Mutations in a minibinder against L-seryl-tRNA(Sec) selenium transferase

The target is L-seryl-tRNA(Sec) selenium transferase from Bacillota.

Target sequence: MSDNIYEKFNVKKVINASGKMTILGGSRVNSDVLSYMKEGASNFYEVKDLLDKTGEYISRILNVEASYIVSSASSGIAQCIAAAISKEDYSLIMNLYNEDNNKREIIIPKGHIINYGTAIDIPISMGGGRIKEAGYSNKCEIKDVEALINDNTAALIYIKSHHCVQKGILDIDDYIEIGKKYNLPVIVDAAAEEDLIKYYNLGADAVIYSGTKALEGPTSGIVIGKREFINNLKLQGNGIGRVMKIGKENILGLTKAIEIYINKNKLSIMEQEERLNNFNLELNKINGVQAVNKRDEAGRAILRSEIFFDENITKISAVDIIKRLKSGEIKIYTRDYKASLGKIEIDIRDVSDDELNIILTKIKEILKV

Starting binder sequence: MEEVLDMVRNFLHVAESPEEVQEFMDIAEEHFSLEELEAIYDFLEENKFEYAAINDYFDLFFDEIMELVESRREEKEQ

Backbone model:
Amino acid sequence: MSDNIYEKFNVKKVINASGKMTILGGSRVNSDVLSYMKEGASNFYEVKDLLDKTGEYISRILNVEASYIVSSASSGIAQCIAAAISKEDYSLIMNLYNEDNNKREIIIPKGHIINYGTAIDIPISMGGGRIKEAGYSNKCEIKDVEALINDNTAALIYIKSHHCVQKGILDIDDYIEIGKKYNLPVIVDAAAEEDLIKYYNLGADAVIYSGTKALEGPTSGIVIGKREFINNLKLQGNGIGRVMKIGKENILGLTKAIEIYINKNKLSIMEQEERLNNFNLELNKINGVQAVNKRDEAGRAILRSEIFFDENITKISAVDIIKRLKSGEIKIYTRDYKASLGKIEIDIRDVSDDELNIILTKIKEILKV
Amino acid sequence: MEEVLDMVRNFLHVAESPEEVQEFMDIAEEHFSLEELEAIYDFLEENKFEYAAINDYFDLFFDEIMELVESRREEKEQ
């Protein structure tokens, strides 16, 4: 009864031992998240109430004042900008683009004006904001920001992205302190950031995260922030939020993904060691092969098997092994940027135990053992 | 040369941290010639819009490669 998608559309199976690779679709969605999405899609809710209650729940488990689920990080930016401009004024909410309202200037460091497929100024402009660029592309100091502040300033925005210029731009701590000094809301675009409370604790009024990056949830976003700001953000559901709706299945899916994310346990390192134990032992029996566990470079609770192939003994290079791993009936993708050093890394975050055995068997076949 | 670029392509698909960029740069500084580093730089410049769209650390990596190339050129001139 069920379709075999691979046969129907003539696509090859893939084992993703690379970690997160965009061309493979990112990461495997957690089965509990899928269960929540199925529940959401199959039932009815008063959607405004669901958003309010899931936001309250997320706020409690994060120990923050308020949070609100949005349809994406980008739509979160637009709605936060609109909230900063219109606040609780229903007339401004309904007439966001009224040219008679001049209090819509949004200060951003010039080095944060980025193109990530859509220019950052597009969501700011959709929220009714008028961008005011602080400093230079490669230099922005406190005085450059303060020089732009005037009676028409509605908010400050800071972009936490490695696409942005990093050197010469004032630290987020200093930026938030400017907001406190001048009584202006500070909005932080933290779409790919992993720490859900750091920028909130520094005093940001709103911090925006993508639901699909670190959180590994469905297409969505979450805004974490101060009670007053988030209350104003919710009112945008009567304004520009009407064209930026999130589906009930994604509200529930993201809520579960956040719950899983904050309850992750560093004891999972021991579980990863256990899963890799036999894989490494079998590889280490092979002449010219050394497999050891390696901790993630950023200190995350991720173990990878780093496999060294001594070409003088194996008589086949790591580069050629990688080519063969990618070319079979099942395409196997690894972390292989160290292949010229004879090294391949196996990331098991999205690899089942059966798939790990397939990788092992394939490596043995390639080495003729 | 193409093997070096294949490693760069994989890196741009899999890198998830500034620490991984630093790891690659340590490898590049120890093991890559100026000619190879220049080839990487040219590849990154030619393909920057594709890879910036899929990797959050592209610009950090591109800047680090540029600085290494410039440093190696200055050493050669001295």
């Amino acid at each position: 009864m069920s379709d075999n998608i691979y046969e129907k559309f003539n696509v090859k199976k893939v084992i993703n031992a690379s970690g997160k690779m965009t061309i493979l679709g990112g990461s495997r969605v957690n089965s509990d998240v899928l269960s929540y999405m199925k529940e959401g899609a199959s039932n009815f809710y008063e959607v405004k109430d669901l958003l309010d209650k899931t936001g309250e729940y997320i706020s409690r488990i994060l120990n923050v004042e308020a949070s609100y689920i949005v349809s994406s990080a980008s739509s979160g930016i637009a709605q936060c900008i609109a909230a900063a401009i219109s606040k609780e004024d229903y007339s401004l909410i309904m007439n966001l683009y009224n040219e008679d309202n001049n209090k819509r200037e949004i200060i951003i460091p010039k080095g944060h004006i980025i193109n990530y497929g859509t220019a950052i100024d597009i969501p700011i402009s959709m929220g009714g904001g008028r961008i005011k660029e602080a400093g230079y592309s490669n230099k922005c100091e406190i005085k450059d920001v303060e020089a732009l502040i005037n009676d028409n300033t509605a908010a400050l925005i800071y972009i936490k992205s490695h696409h942005c210029v990093q050197k010469g731009i004032l630290d987020i701590d200093d930026y938030i302190e400017i907001g406190k000094k001048y009584n202006l809301p500070v909005i932080v675009d933290a779409a790919a950031e992993e720490d859900l409370i750091k920028y909130y604790n520094l005093g940001a009024d709103a911090v925006i995260y993508s639901g699909t990056k670190a959180l590994e949830g469905p297409t969505s976003g979450i805004v974490i922030g101060k009670r007053e700001f988030i209350n104003n953000l919710k009112l945008q559901g009567n304004g520009i939020g009407r064209v930026m709706k999130i589906g009930k299945e994604n509200i529930l899916g993201l809520t579960k993904a956040i719950e899983i994310y904050i309850n992750k346990n560093k004891l999972s390192i021991m579980e990863q060691e256990e899963r890799l134990n036999n894989f490494n032992l079998e590889l280490n029996k092979i002449n010219g092969v050394q497999a050891v566990n390696k901790r993630d470079e950023a200190g995350r609770a991720i173990l990878r098997s780093e496999i060294f192939f001594d070409e003088n003994i194996t008589k086949i290079s790591a580069v050629d092994i990688i080519k063969r791993l990618k070319s079979g009936e099942i395409k196997i993708y690894t972390r292989d940027y160290k292949a010229s050093l004879g090294k391949i890394e196996i990331d098991i975050r999205d690899v089942s135990d059966d798939e790990l055995n397939i990788i092992l068997t394939k490596i043995k076949e390639i080495l003729k053992v | 040369m193409e093997e070096v670029l294949d490693m760069v392509r994989n890196f741009l698909h899999v890198a998830e941290s500034p620490e991984e960029v630093q790891e690659f740069m340590d490898i590049a500084e120890e093991h890559f010639s100026l000619e190879e580093l220049e080839a990487i730089y040219d590849f990154l410049e030619e393909n920057k819009f594709e890879y910036a769209a899929i990797n959050d650390y592209f610009d950090l990596f591109f800047d680090e490669i540029m600085e290494l190339v410039e440093s190696r050129r200055e050493e050669k001139e001295q």

All structures and outcomes here are computed predictions, with no experimental measurement behind them.

Trial 1 makes N10I/E20W/D59N in the starting binder. N10 hydrogen-bonds to the target backbone at T334, D336 and Y337, E20 forms a salt bridge with target R335, and D59 hydrogen-bonds to target H163. The combination is predicted to be very harmful, and the start remains the parent sequence. The variant cannot be placed reliably on the target. Isoleucine cannot make asparagine's side-chain hydrogen bonds and tryptophan has no charge to pair with arginine, so either loss could contribute.

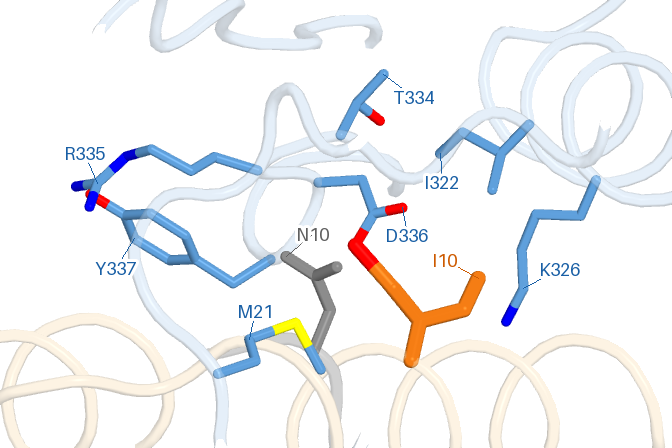
N10I, with the old side chain in gray, the new one in orange and target residues, including T334, D336 and Y337, in blue. Dashes in these pictures mark polar contacts in a single prediction; only those that persist from model to model count as bonds in the text.

Trial 2 is I27G/I54L/D59N. Binder I27, in helix 2, rests against target K338 and L341, while I54, in helix 3, touches target T22 and D59 bonds to target H163. The set is predicted to be harmful and is dropped. L54 still meets T22, N59 bonds to the H163 backbone and binder M7 picks up target A339, but G27 has no lasting contact. Glycine is a plausible culprit, since it removes packing and tends to weaken helices, though it is not tested alone.

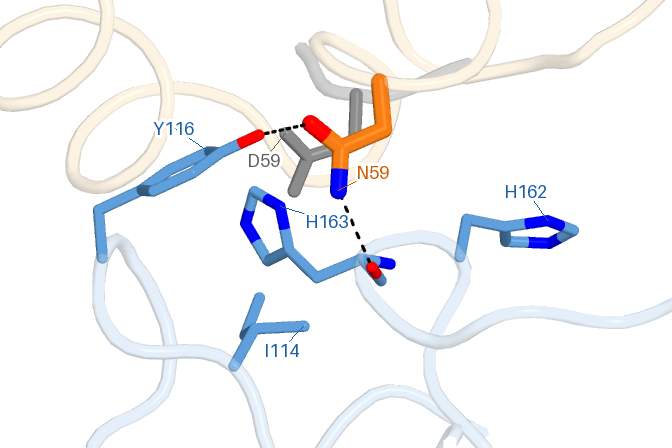
D59N beside target Y116, H162 and H163.

Trial 3 brings E3F/E16D/A52D. Binder E3 touches target V319, the loop residue E16 forms salt bridges with target R300 and R349, and the backbone of A52 bonds to target H163. These mutations are predicted to be strongly harmful and are discarded. No dependable binding geometry emerges. The shorter D16 may reach the arginines poorly, but the new ring at position 3 or the new charge at 52 could matter as much.

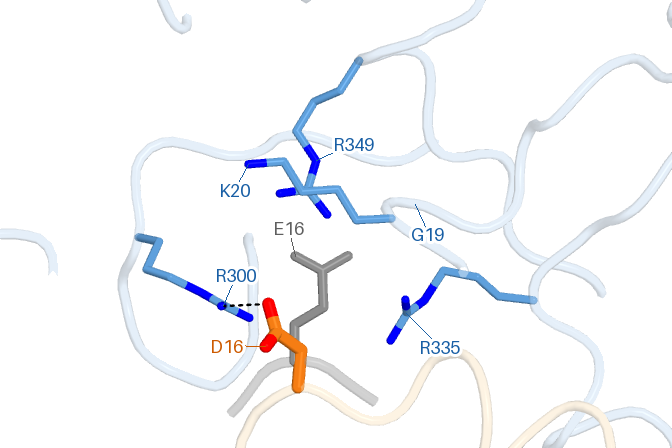
E16D with target R300, R335 and R349.

Trial 4 combines H13L/E23R/Y57S. Binder H13 lies against target M21 and I23, and Y57 against target H162. Binder E23 pairs with target K294 and K338 and bonds to Y337, close to the target acids E297 and E345. The result is predicted to be very harmful, leaving the parent sequence unchanged. With the variant's position uncertain, possible causes include an arginine facing the lysines and the loss of ring packing at 13 and 57.

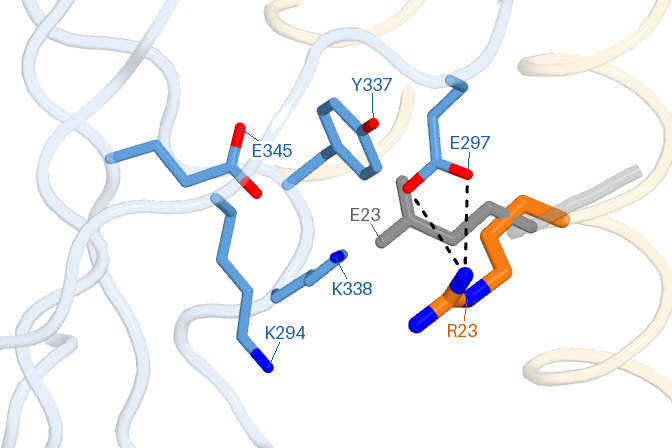
E23R among target K294, E297, Y337, K338 and E345.

Trial 5 is the single mutation V14N. This valine in binder helix 1 nestles against target R335 and Y337, and its backbone bonds to R335. The change is predicted to be highly harmful and is not kept. No trustworthy complex is modelled. Asparagine could make the same backbone bond, so the likelier problem is a polar amide where nonpolar packing is needed.

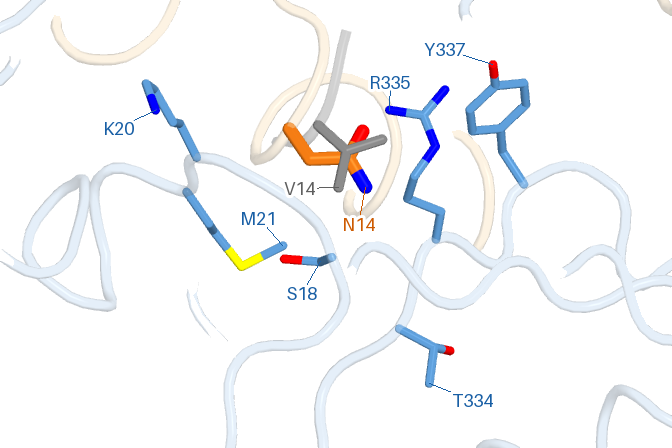
V14N near target M21, R335 and Y337.

Trial 6 alters helix 1 with M7D/N10L/F11L. Binder M7 touches target Y337 and S340, N10 bonds along the target loop from T334 to Y337, and F11 leans on target Y337. Together they are predicted to be very harmful, and the parent sequence stands. The variant has no well-defined placement. All the mutations face the same loop, where lost hydrogen bonds, a lost aromatic ring or a charge beside the tyrosine could each be costly.

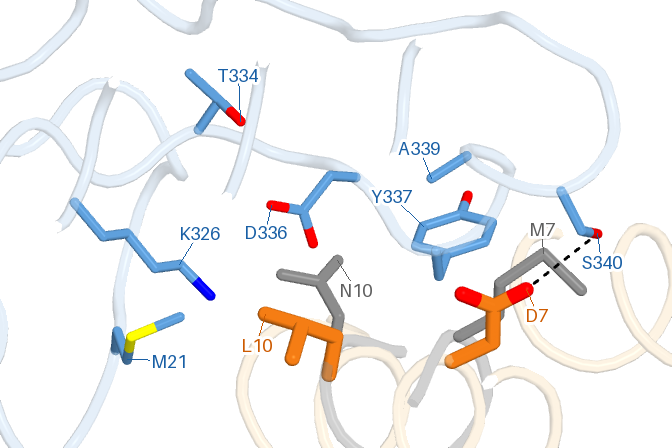
N10L and M7D with target T334, D336, Y337 and S340.

Trial 7 makes M7A alone, shortening the side chain that touches target Y337 and S340. It is predicted to be helpful and enters the parent sequence. A7 keeps the Y337 contact and gives up S340. A methyl group appears to be enough here, and alanine may let the helix settle against the loop without a long, flexible side chain to accommodate.

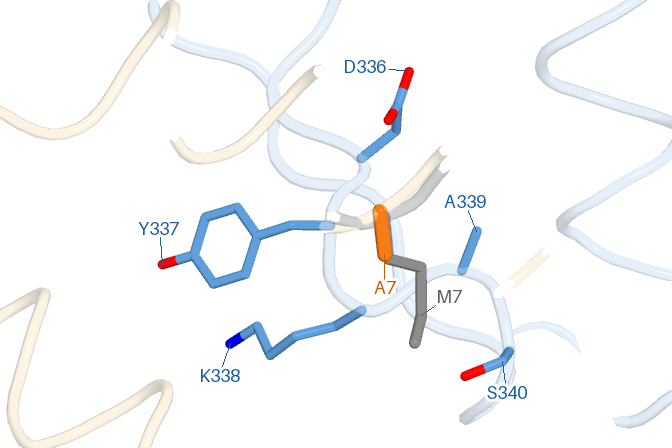
M7A beside the target stretch from D336 to S340.

Trial 8 adds E23Y/K48E/D59S. Binder E23 contacts target Y337 and sits amid mixed target charges, attracted by K294 and K338 but close to E297 and E345. K48, in helix 3, has no stable partner on the target, and D59, in helix 4, bonds to target H163. The trio is predicted to be helpful and is carried forward.

Y23 hydrogen-bonds to target K294 and K338 and packs against them, E297 and Y337. E48 gains a hydrogen bond and packing with target Y116, while S59 preserves the H163 interaction. Binder E16 also gains a salt bridge to target R335, and binder E20 a hydrogen bond to target Y337. Tyrosine may suit the mixed patch by engaging the lysines without repelling the acids, but the benefit cannot be assigned to any one mutation.

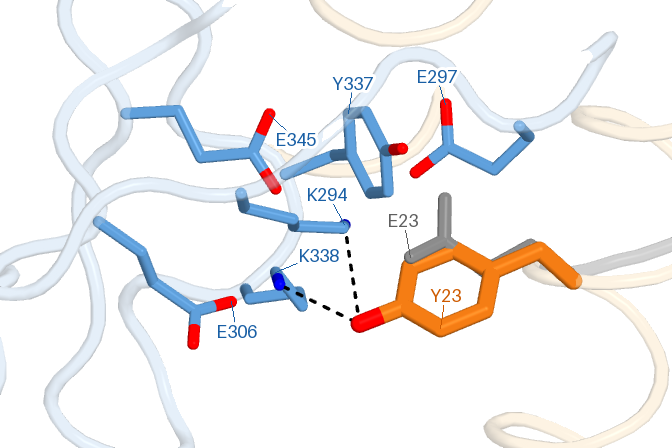
E23Y with target K294, E297, Y337, K338 and E345.

Trial 9 is E3Y, near the start of helix 1, where the glutamate touches target V319. The mutation is predicted to be very harmful, so E3 stays. Y3 lies against target S340 instead of V319. The ring may fit the original site poorly, although this small shift in contacts does not explain so large a penalty.

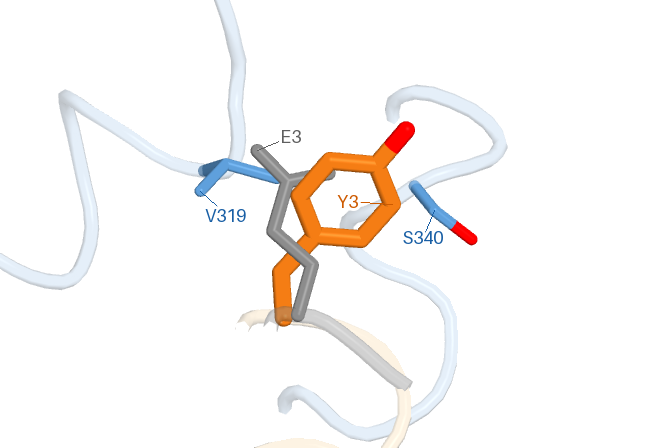
E3Y with target V319 and S340.

Trial 10 introduces E29R/F32Y/E67Q, in helix 2, the following loop and helix 4. None of the original residues is in steady contact with the target. The set is predicted to be helpful and joins the parent sequence. The replacements make no steady contact either, so the interface offers no explanation. An effect on the binder's own fold or its reduced negative charge is possible.

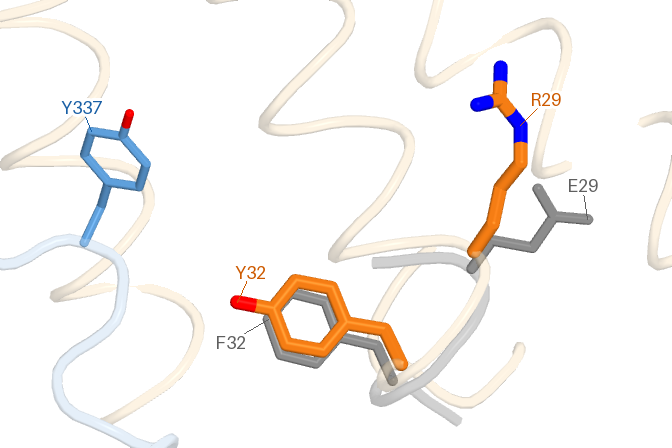
F32Y and E29R, shown with target Y337.

Trial 11 is N10K/H13Y/H31I. Binder N10 bonds to target T334, D336 and Y337, H13 rests on target M21 and I23, and H31 touches target L341. This combination is predicted to be severely harmful and is rejected. Its contacts cannot be modelled with confidence. Every replacement of N10 has accompanied a large setback, suggesting that its compact amide suits the target backbone, though other mutations were present each time.

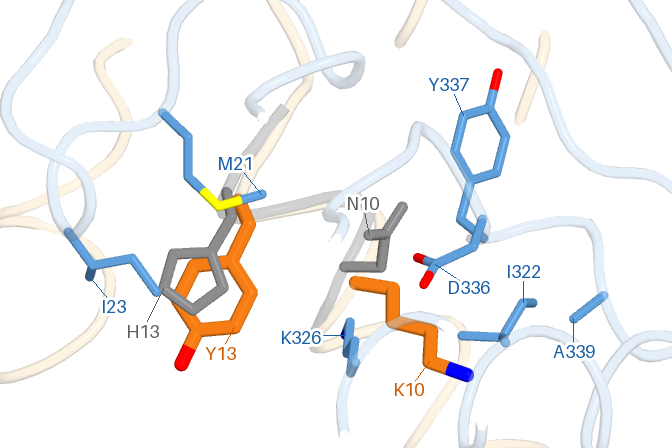
N10K and H13Y near target M21, I23, D336 and Y337.

Trial 12 reverses a charge with E16K. In the parent sequence, E16 forms salt bridges with target R300, R335 and R349, bonds to the backbone of target K20 and lies near target D347. The reversal is predicted to be very harmful, and glutamate is retained. The variant finds no reliable position on the target. Lysine most likely turns attraction to the arginine cluster into repulsion that D347 cannot offset.

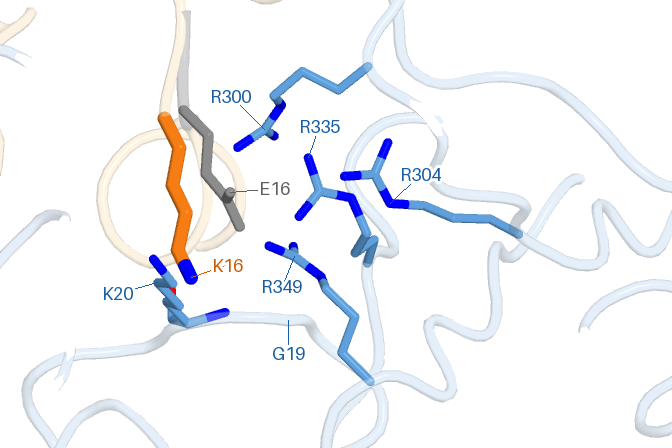
E16K, overlaid on the pose of the parent sequence, with target K20, R300, R335 and R349.

Trial 13 is A7V, enlarging the alanine that touches target Y337. It is predicted to be harmful, and alanine stays. V7 still meets Y337, but binder E16 loses its packing against target R300. Branched valine is less suited to a helix and may nudge the binder out of position, consistent with alanine also being preferred to the larger methionine.

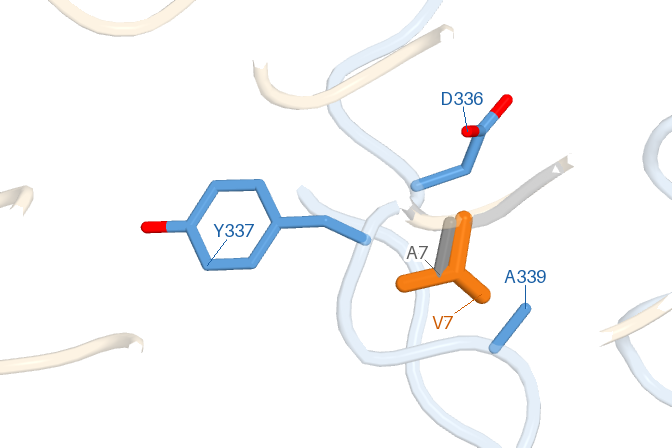
A7V beside target D336, Y337 and A339.

The best design is the one from trial 10, carrying M7A/E23Y/E29R/F32Y/K48E/D59S/E67Q. It is predicted to be far better than the start, and its interface is modelled with confidence.

Final binder sequence: MEEVLDAVRNFLHVAESPEEVQYFMDIAREHYSLEELEAIYDFLEENEFEYAAINDYFSLFFDEIMQLVESRREEKEQ

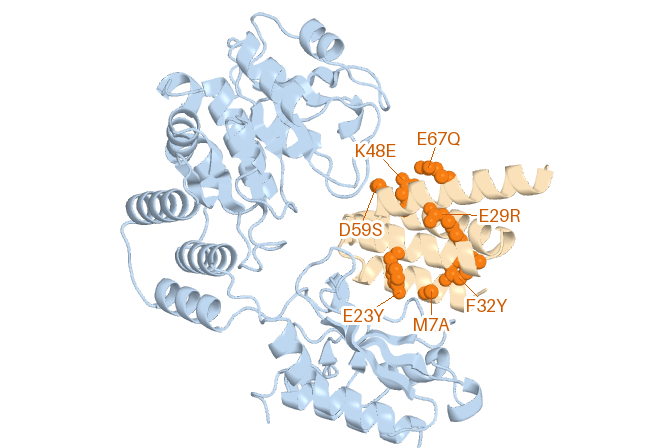
The whole final complex, with the target in pale blue, the binder in pale orange and side chains that differ from the start as orange spheres.

The predictions favor a binder that fits closely around the target loop bearing R335 and Y337. Single mutations give the clearest guidance: a small alanine at binder position 7, a nonpolar valine at 14, a glutamate at 16 facing the target arginines, and glutamate over tyrosine at 3. Combined mutations suggest, less firmly, keeping asparagine at 10 for its bonds to the target backbone, tyrosine at 23 for the mixed charges around target K294 and K338, and a hydrophobic side chain at 27.

In the modelled complex, binder F11 and F24 add aromatic packing against target Y337, E20 pairs with target R335, and H13 covers target M21 and I23. A second patch joins binder E48 to target Y116, D56 to target K213, Y57 to target H162 and the small, polar S59 to target H163. None of these is tested on its own. The predictions argue against a positive charge at 16, a polar amide at 14, extra bulk at 7 and an aromatic ring at 3, and they call for caution in replacing N10.